Researcher: The target is an NlpC/P60 family protein: MTPAELRVAEARSYIGVKWRHRGRKPWSLDCIGLVIRAVAAGGLEMVDRQNYGREPWNDGLRQEMRDQLGEPVEAWQPGDIALISWDGGAEPSHVGVIGDYPGGLSLIHSYSLVAVCEHRIDEAWHKRIIEVYRP

The starting design is a 73-residue minibinder: MTNVERLFKNLRIQYNDQKKYFTGKQATKFRSKFAEIEQMIKRGDDPDVVVMRMIEVAEEMYATYKEGVRASQ

Modelled complex:
Amino acid sequence: MTPAELRVAEARSYIGVKWRHRGRKPWSLDCIGLVIRAVAAGGLEMVDRQNYGREPWNDGLRQEMRDQLGEPVEAWQPGDIALISWDGGAEPSHVGVIGDYPGGLSLIHSYSLVAVCEHRIDEAWHKRIIEVYRP
Amino acid sequence: MTNVERLFKNLRIQYNDQKKYFTGKQATKFRSKFAEIEQMIKRGDDPDVVVMRMIEVAEEMYATYKEGVRASQ
């Protein structure tokens, strides 16, 4: 399996796991915790910084992702890491793993309102994804 | 328990945690939406469609909850 395939498979293995602020355990994860585990399965160890409130670093999350994962890519692929802003790019506060679905891309993420879930990236979700990184 | 059923259980937990901030009309609306989702699951609708619907309802409940909390202050 490629590193990208390993990231997707690891993220999918947690579907249904409940959200927990700063969660890093296989039975409770926040959005960053899920990404750290997925990226590690692909062979890259992220620095696990937990000094954040319920919204991870706000504007600092973009810089943290760039520091850890490099400059954003333009073309999205399964296994990439998505940076998400709920309000159209003002302050990103969420992350997830891009997966593959028939006919398109999916997002695998630990969503505080739901759980670890996977769903299609439709037009509305595409607008929420403001940068994408390839570990 | 399937992943869709687990996510639906979590959605109902959210409702129970937030419902004290809903009007009776709002609570009835959300219970109707849960009945819809339950039917989607029972008839075997595409899991992607069911998950997207659950996310829409979760986001609507949270927005309603925030309005209710603000109004109670």

How does it sit?

Modeller: All structures and outcomes here are predictions, with no experiments behind them. On the binder's first helix, Asn3, Arg6 and Leu7 rest against target Ile15, Gly16 and Cys117 respectively, and Asn10 hydrogen-bonds to the backbone of target Val114. On the third helix, Asp48 meets target Tyr101 and Arg120, Met52 meets target His119 and Trp125, and Ile55 meets target Tyr111 and His119. Further along, Glu59 engages target Tyr111 and Arg128, and Tyr62 leans on target Leu113.

Researcher: Is binding worse or better with Tyr62His in the binder?

Modeller: Neither; predicted binding is about unchanged. The smaller ring still lies against target Leu113, though binder Met52 loses touch with target Trp125. The starting design remains the current lead.

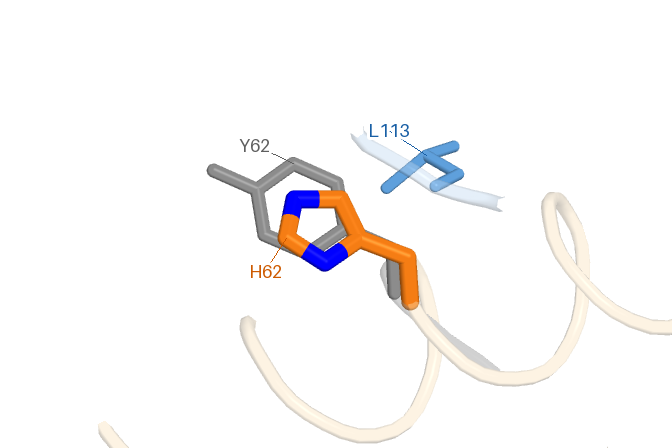
Tyr62His beside target Leu113, with the old side chain gray, the new one orange and the target blue. Each close-up shows one of several predicted models, with close polar atoms joined by dashes; the description keeps to bonds found in a majority of the models.

Researcher: Would I regret ordering Asn10His with Ile13Lys?

Modeller: No, predicted binding improves, and this variant becomes the current lead. Position 10 trades its hydrogen bond to the target's Val114 backbone for one to the Gly16 backbone, and its ring touches target Lys18, Val114 and Ala115. Binder Leu7 also reaches that valine. Position 13 has no lasting target contact either way, but neither mutation can be credited separately.

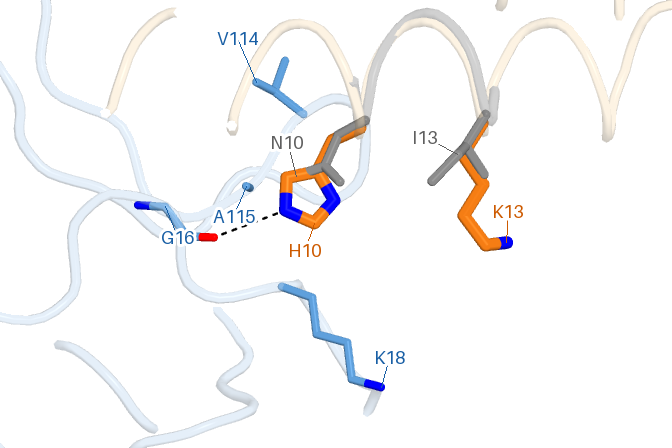
Asn10His and Ile13Lys, with target Gly16, Lys18, Val114 and Ala115.

Researcher: Is Ile55Val with Glu59Asp an upgrade?

Modeller: No, a large predicted downgrade. In the current lead, Ile55 touches target His119, while Glu59 lies against target Tyr111, hydrogen-bonds to it and forms a salt bridge with target Arg128. With both side chains a carbon shorter, the binder cannot be placed reliably.

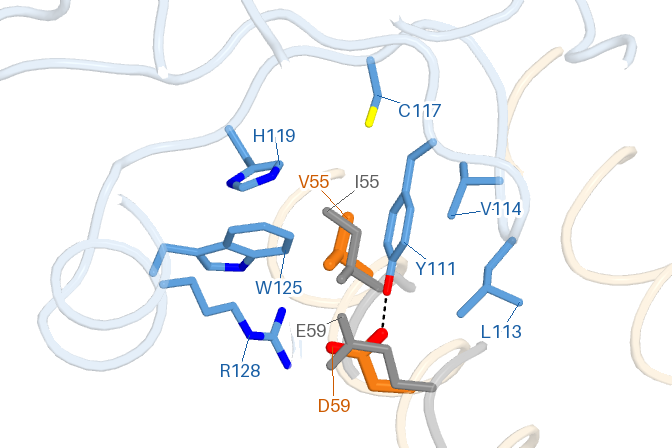
Ile55Val and Glu59Asp among target residues including Tyr111, His119 and Arg128.

Researcher: Does a variant with only Glu59Asp retain less affinity than the current lead?

Modeller: Yes, it is predicted to retain far less, again without a dependable placement. Aspartate keeps the charge, so the likely problem is reach toward target Tyr111 and Arg128. This mutation suffices for the loss, leaving the effect of Ile55Val unknown.

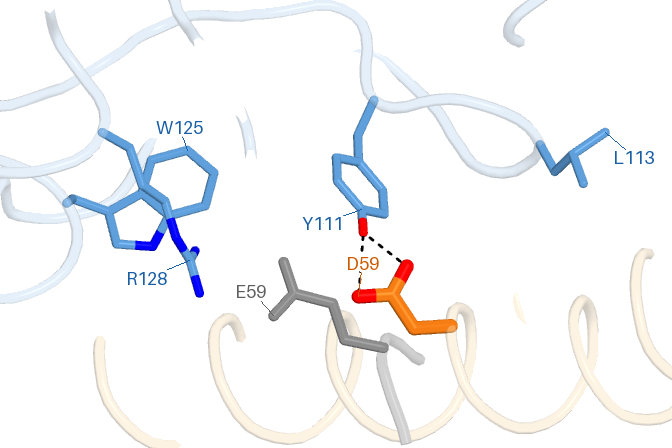
Glu59Asp with target Tyr111, Leu113, Trp125 and Arg128.

Researcher: Give a verdict on Gln14Arg: tighter, looser or the same?

Modeller: Much tighter in the prediction, making it the current lead. On the first helix, glutamine only grazes target Leu113. Arginine settles against it and hydrogen-bonds to the backbone of target Ser112 and Leu113, although binder His10 slips off target Val114. Arginine's length and hydrogen-donating tip probably suit the carbonyls of this target loop.

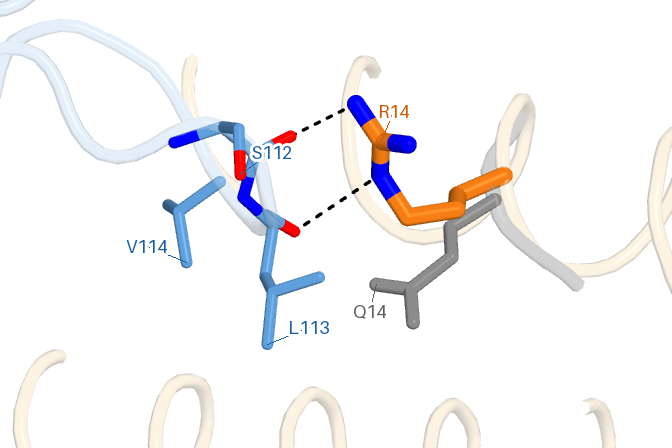
Gln14Arg beside target Ser112, Leu113 and Val114.

Researcher: Is binding worse or better with Asp48Asn?

Modeller: Better, as modelled, so it joins the current lead. By this stage Asp48 only rests on target Tyr101. Asparagine keeps that contact, adds target His119 and Arg120, and makes a backbone-to-backbone hydrogen bond with the latter. Binder Asp46 gains target Tyr101, and binder Val51 gains target Cys117 and His119, while the binder's Leu7 and His10 shed some packing. This end of the third helix seems to seat more closely.

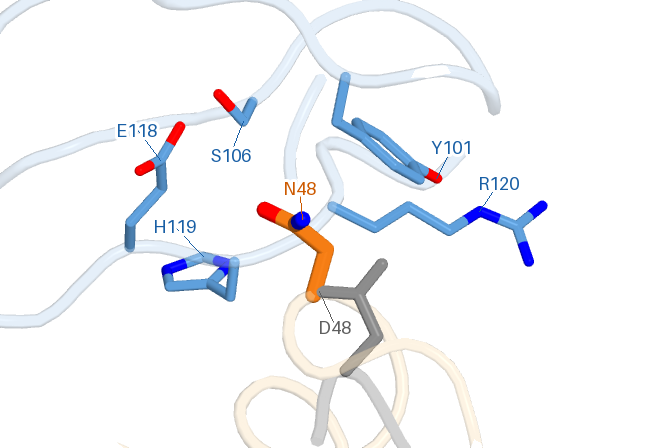
Asp48Asn with target Tyr101, His119, Arg120 and their neighbours.

Researcher: Is Ile55Lys an upgrade?

Modeller: No, a severe predicted downgrade, with no trustworthy bound arrangement. Isoleucine sits against the rings of target Tyr111 and His119, where burying lysine's charge would probably be costly.

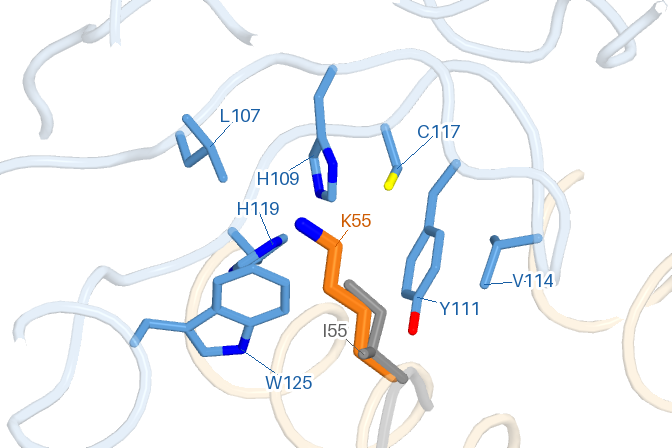
Ile55Lys laid onto the earlier design's pose, near target Tyr111, His119 and Trp125.

Researcher: Would I regret ordering Asn48Glu?

Modeller: Not really; expected binding is about the same, and the current lead stands. Glutamate forms a salt bridge with target Arg120 but gives up the backbone hydrogen bond and the contact with target His119. In the binder, Asp46 and Val51 lose packing while Leu7 and His10 recover some. These changes may cancel, and negative charge itself appears acceptable here.

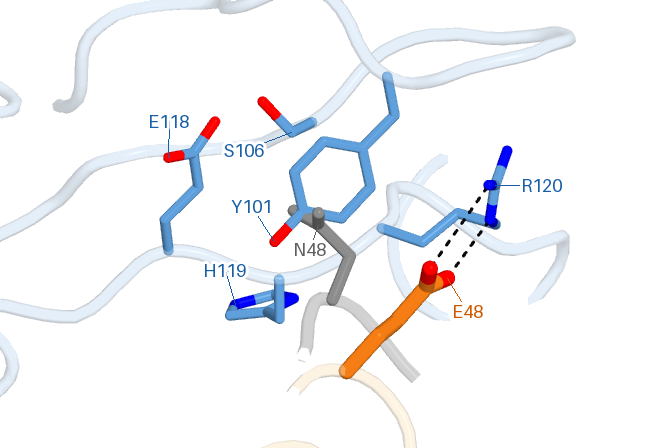
Asn48Glu near target Tyr101, His119 and Arg120.

Researcher: Does Phe8Leu retain less affinity than the current lead?

Modeller: No, predicted affinity is similar, and it is not adopted. Neither side chain at this first-helix position steadily touches the target. Binder Ile55 picks up target Trp125, without evident benefit.

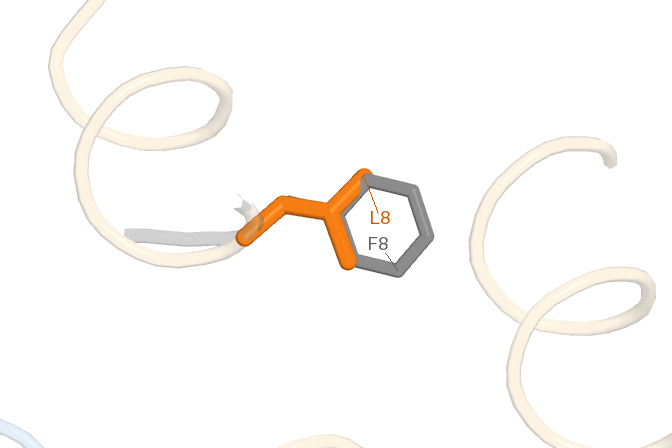
Phe8Leu, with no target residue close enough to draw.

Researcher: Gln18Met with Phe34Leu: tighter, looser or the same?

Modeller: Looser, by prediction. Neither site holds a target contact before or after, yet binder Arg14 loses its hydrogen bonds to target Ser112 and Leu113, and binder Asp46 leaves target Tyr101. Altered packing within the binder could be responsible, through either mutation or both.

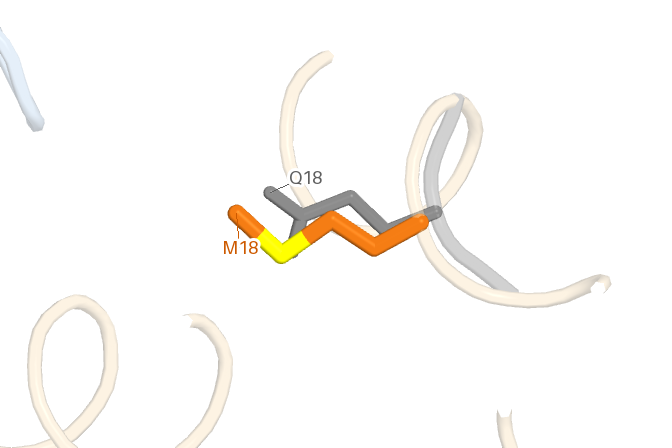
Gln18Met, with no target residue within drawing range.

Researcher: Is binding worse or better with Phe8Leu plus Lys25Glu?

Modeller: Neither; computed binding hardly moves, so the current lead stays. Both sites lack steady target contacts, which may explain why even reversing a charge on the second helix is tolerated.

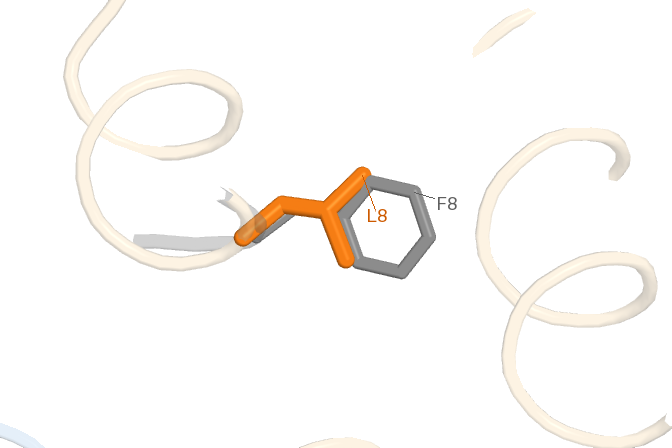
Phe8Leu in the paired variant, with no target residue near enough to show.

Researcher: Would I regret ordering Arg6Phe with Asn48Ser?

Modeller: Probably; predicted binding gets much worse. Phenylalanine rests on target Gly16, which arginine only brushes in the current lead. Serine keeps target Tyr101 and hydrogen-bonds to the backbone of target Arg120, but loses asparagine's packing against that arginine and target His119. Binder Met52 shifts from target Arg120 toward His119 and Trp125, and binder Asp46 loses target Tyr101. Poorer seating is plausible, but the blame cannot be assigned to either mutation.

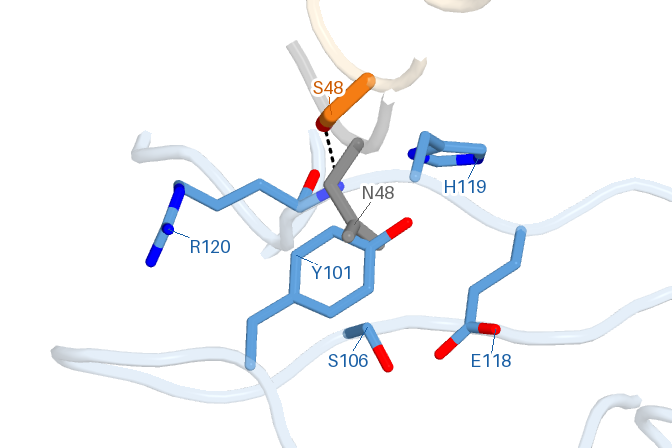
Asn48Ser near target Tyr101, His119 and Arg120.

Researcher: Is Ser32Asn an upgrade?

Modeller: No, more of a predicted sidegrade, and it is not kept. It exchanges small polar residues on the second helix, neither of which engages the target steadily.

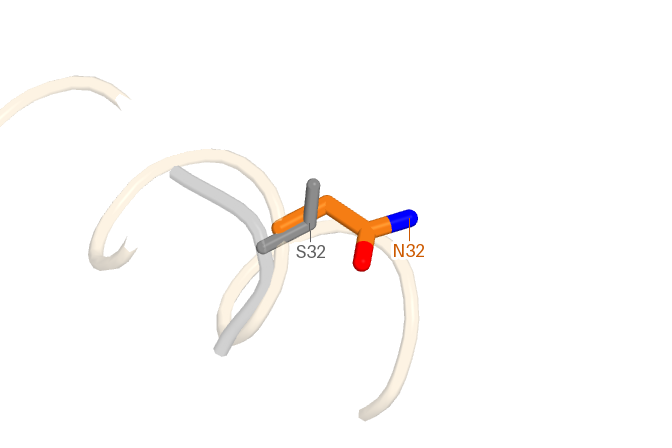
Ser32Asn, with no target residue close enough to appear.

Researcher: Does Met52Glu with Ala58Phe retain less affinity than the current lead?

Modeller: Yes, far less, as computed. Methionine lies against target Arg120 and Asp122, whereas glutamate keeps only the arginine, forming a salt bridge. Phenylalanine presses on target Leu113 and Val114, which alanine scarcely reaches. Meanwhile binder Leu7 loses target Cys117, and binder Arg14 loses its packing on target Leu113 and swaps its backbone partner Ser112 for Val114. The ring may crowd that loop, or the acid may sit poorly near target Asp122; the pair leaves this unresolved.

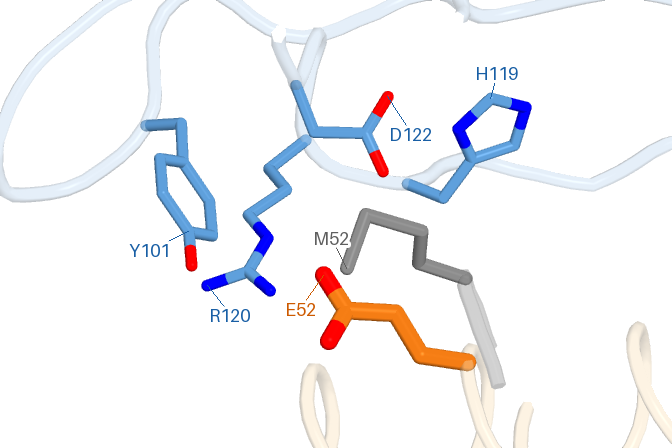
Met52Glu with target Tyr101, His119, Arg120 and Asp122.

Researcher: What is the verdict on Glu59Asp now that the current lead carries Arg14 and Asn48?

Modeller: Looser in the prediction, though less drastically than before. Aspartate keeps the packing and hydrogen bond with target Tyr111, but loses target Leu113 and the salt bridge to target Arg128. That again suggests the side chain is too short.

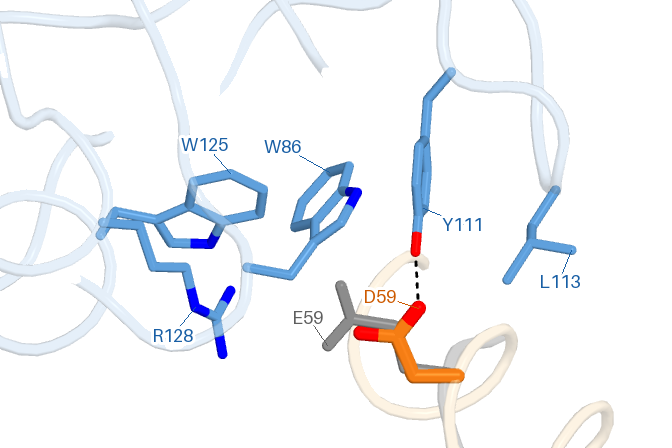
Glu59Asp among target Trp86, Tyr111, Leu113, Trp125 and Arg128.

Researcher: Is binding worse or better with Tyr62Phe?

Modeller: Neither; modelled binding is about level, and tyrosine stays. Both rings lie against target Leu113, so the hydroxyl appears dispensable.

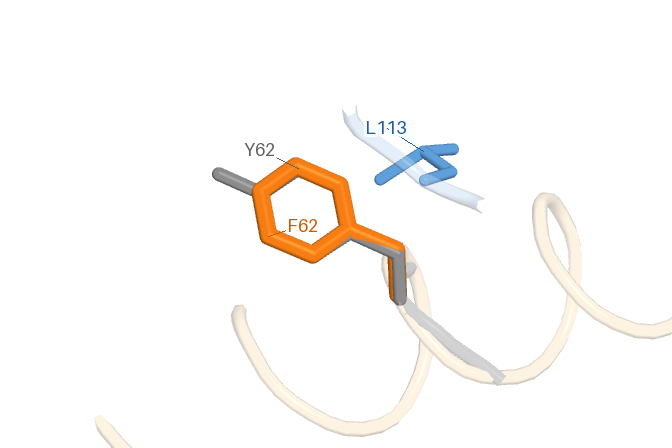
Tyr62Phe beside target Leu113.

Researcher: Would I regret ordering His10Glu?

Modeller: Not really; predicted binding is essentially unchanged, and the current lead keeps histidine. By now His10 only skims target Gly16, Val114 and Ala115, and glutamate only just reaches target Lys18. There seems to be little contact left to lose.

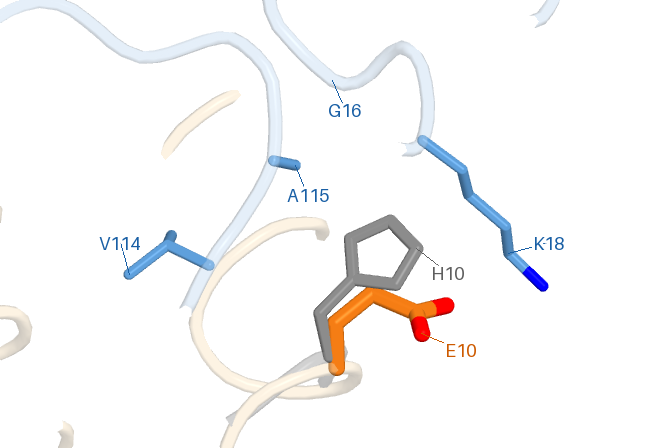
His10Glu with target Gly16, Lys18, Val114 and Ala115.

Researcher: Is Asp46Ala with Glu59Lys an upgrade?

Modeller: No, a steep predicted downgrade, with no convincing placement on the target. Alanine trims the binder loop residue that touches target Tyr101, and lysine puts a positive charge where glutamate pairs with target Arg128. Repulsion would fit the sensitivity of position 59, but Asp46Ala may contribute too.

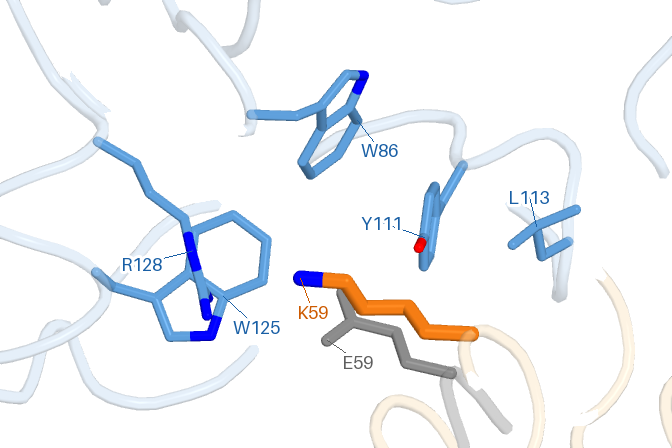
Glu59Lys near target Tyr111, Leu113 and Arg128.

Researcher: Which design comes out best overall?

Modeller: The one carrying Asn10His, Ile13Lys, Gln14Arg and Asp48Asn. Its interface is confidently modelled, and it is predicted to bind far better than the start. Its sequence is: MTNVERLFKHLRKRYNDQKKYFTGKQATKFRSKFAEIEQMIKRGDDPNVVVMRMIEVAEEMYATYKEGVRASQ

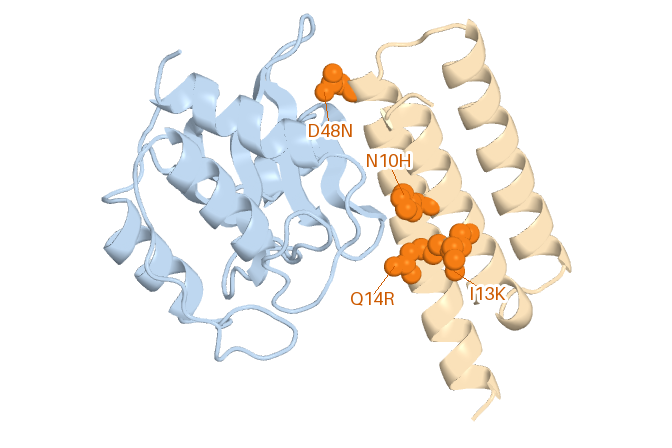
The final complex, with the target pale blue, the binder pale orange and side chains that differ from the start as orange spheres.

Researcher: What does this target want from a binder?

Modeller: The predictions favor an interface carried by the first and third helices. On the first, they favor arginine at 14, long enough to hydrogen-bond to the backbone of target Ser112 and Leu113, with binder Leu7 against target Cys117. On the third, they favor glutamate at 59 for target Tyr111 and Arg128, hydrophobic isoleucine at 55 for target Tyr111 and His119, and asparagine or glutamate at 48 beside target Tyr101 and Arg120.

Binder position 62 accepts any of the rings tried against target Leu113. Position 10 takes histidine or glutamate once Arg14 and Asn48 are present, and the mutations tried at 8, 25 and 32 matter little.

The predictions argue against shortening binder Glu59 or putting lysine at 55. They also disfavor, as pairs, Asp46Ala with Glu59Lys, Arg6Phe with Asn48Ser, Met52Glu with Ala58Phe, and Gln18Met with Phe34Leu. Overall, they favor preserving the contacts of binder Arg14, Ile55 and Glu59 over adding a salt bridge or a larger ring at their expense.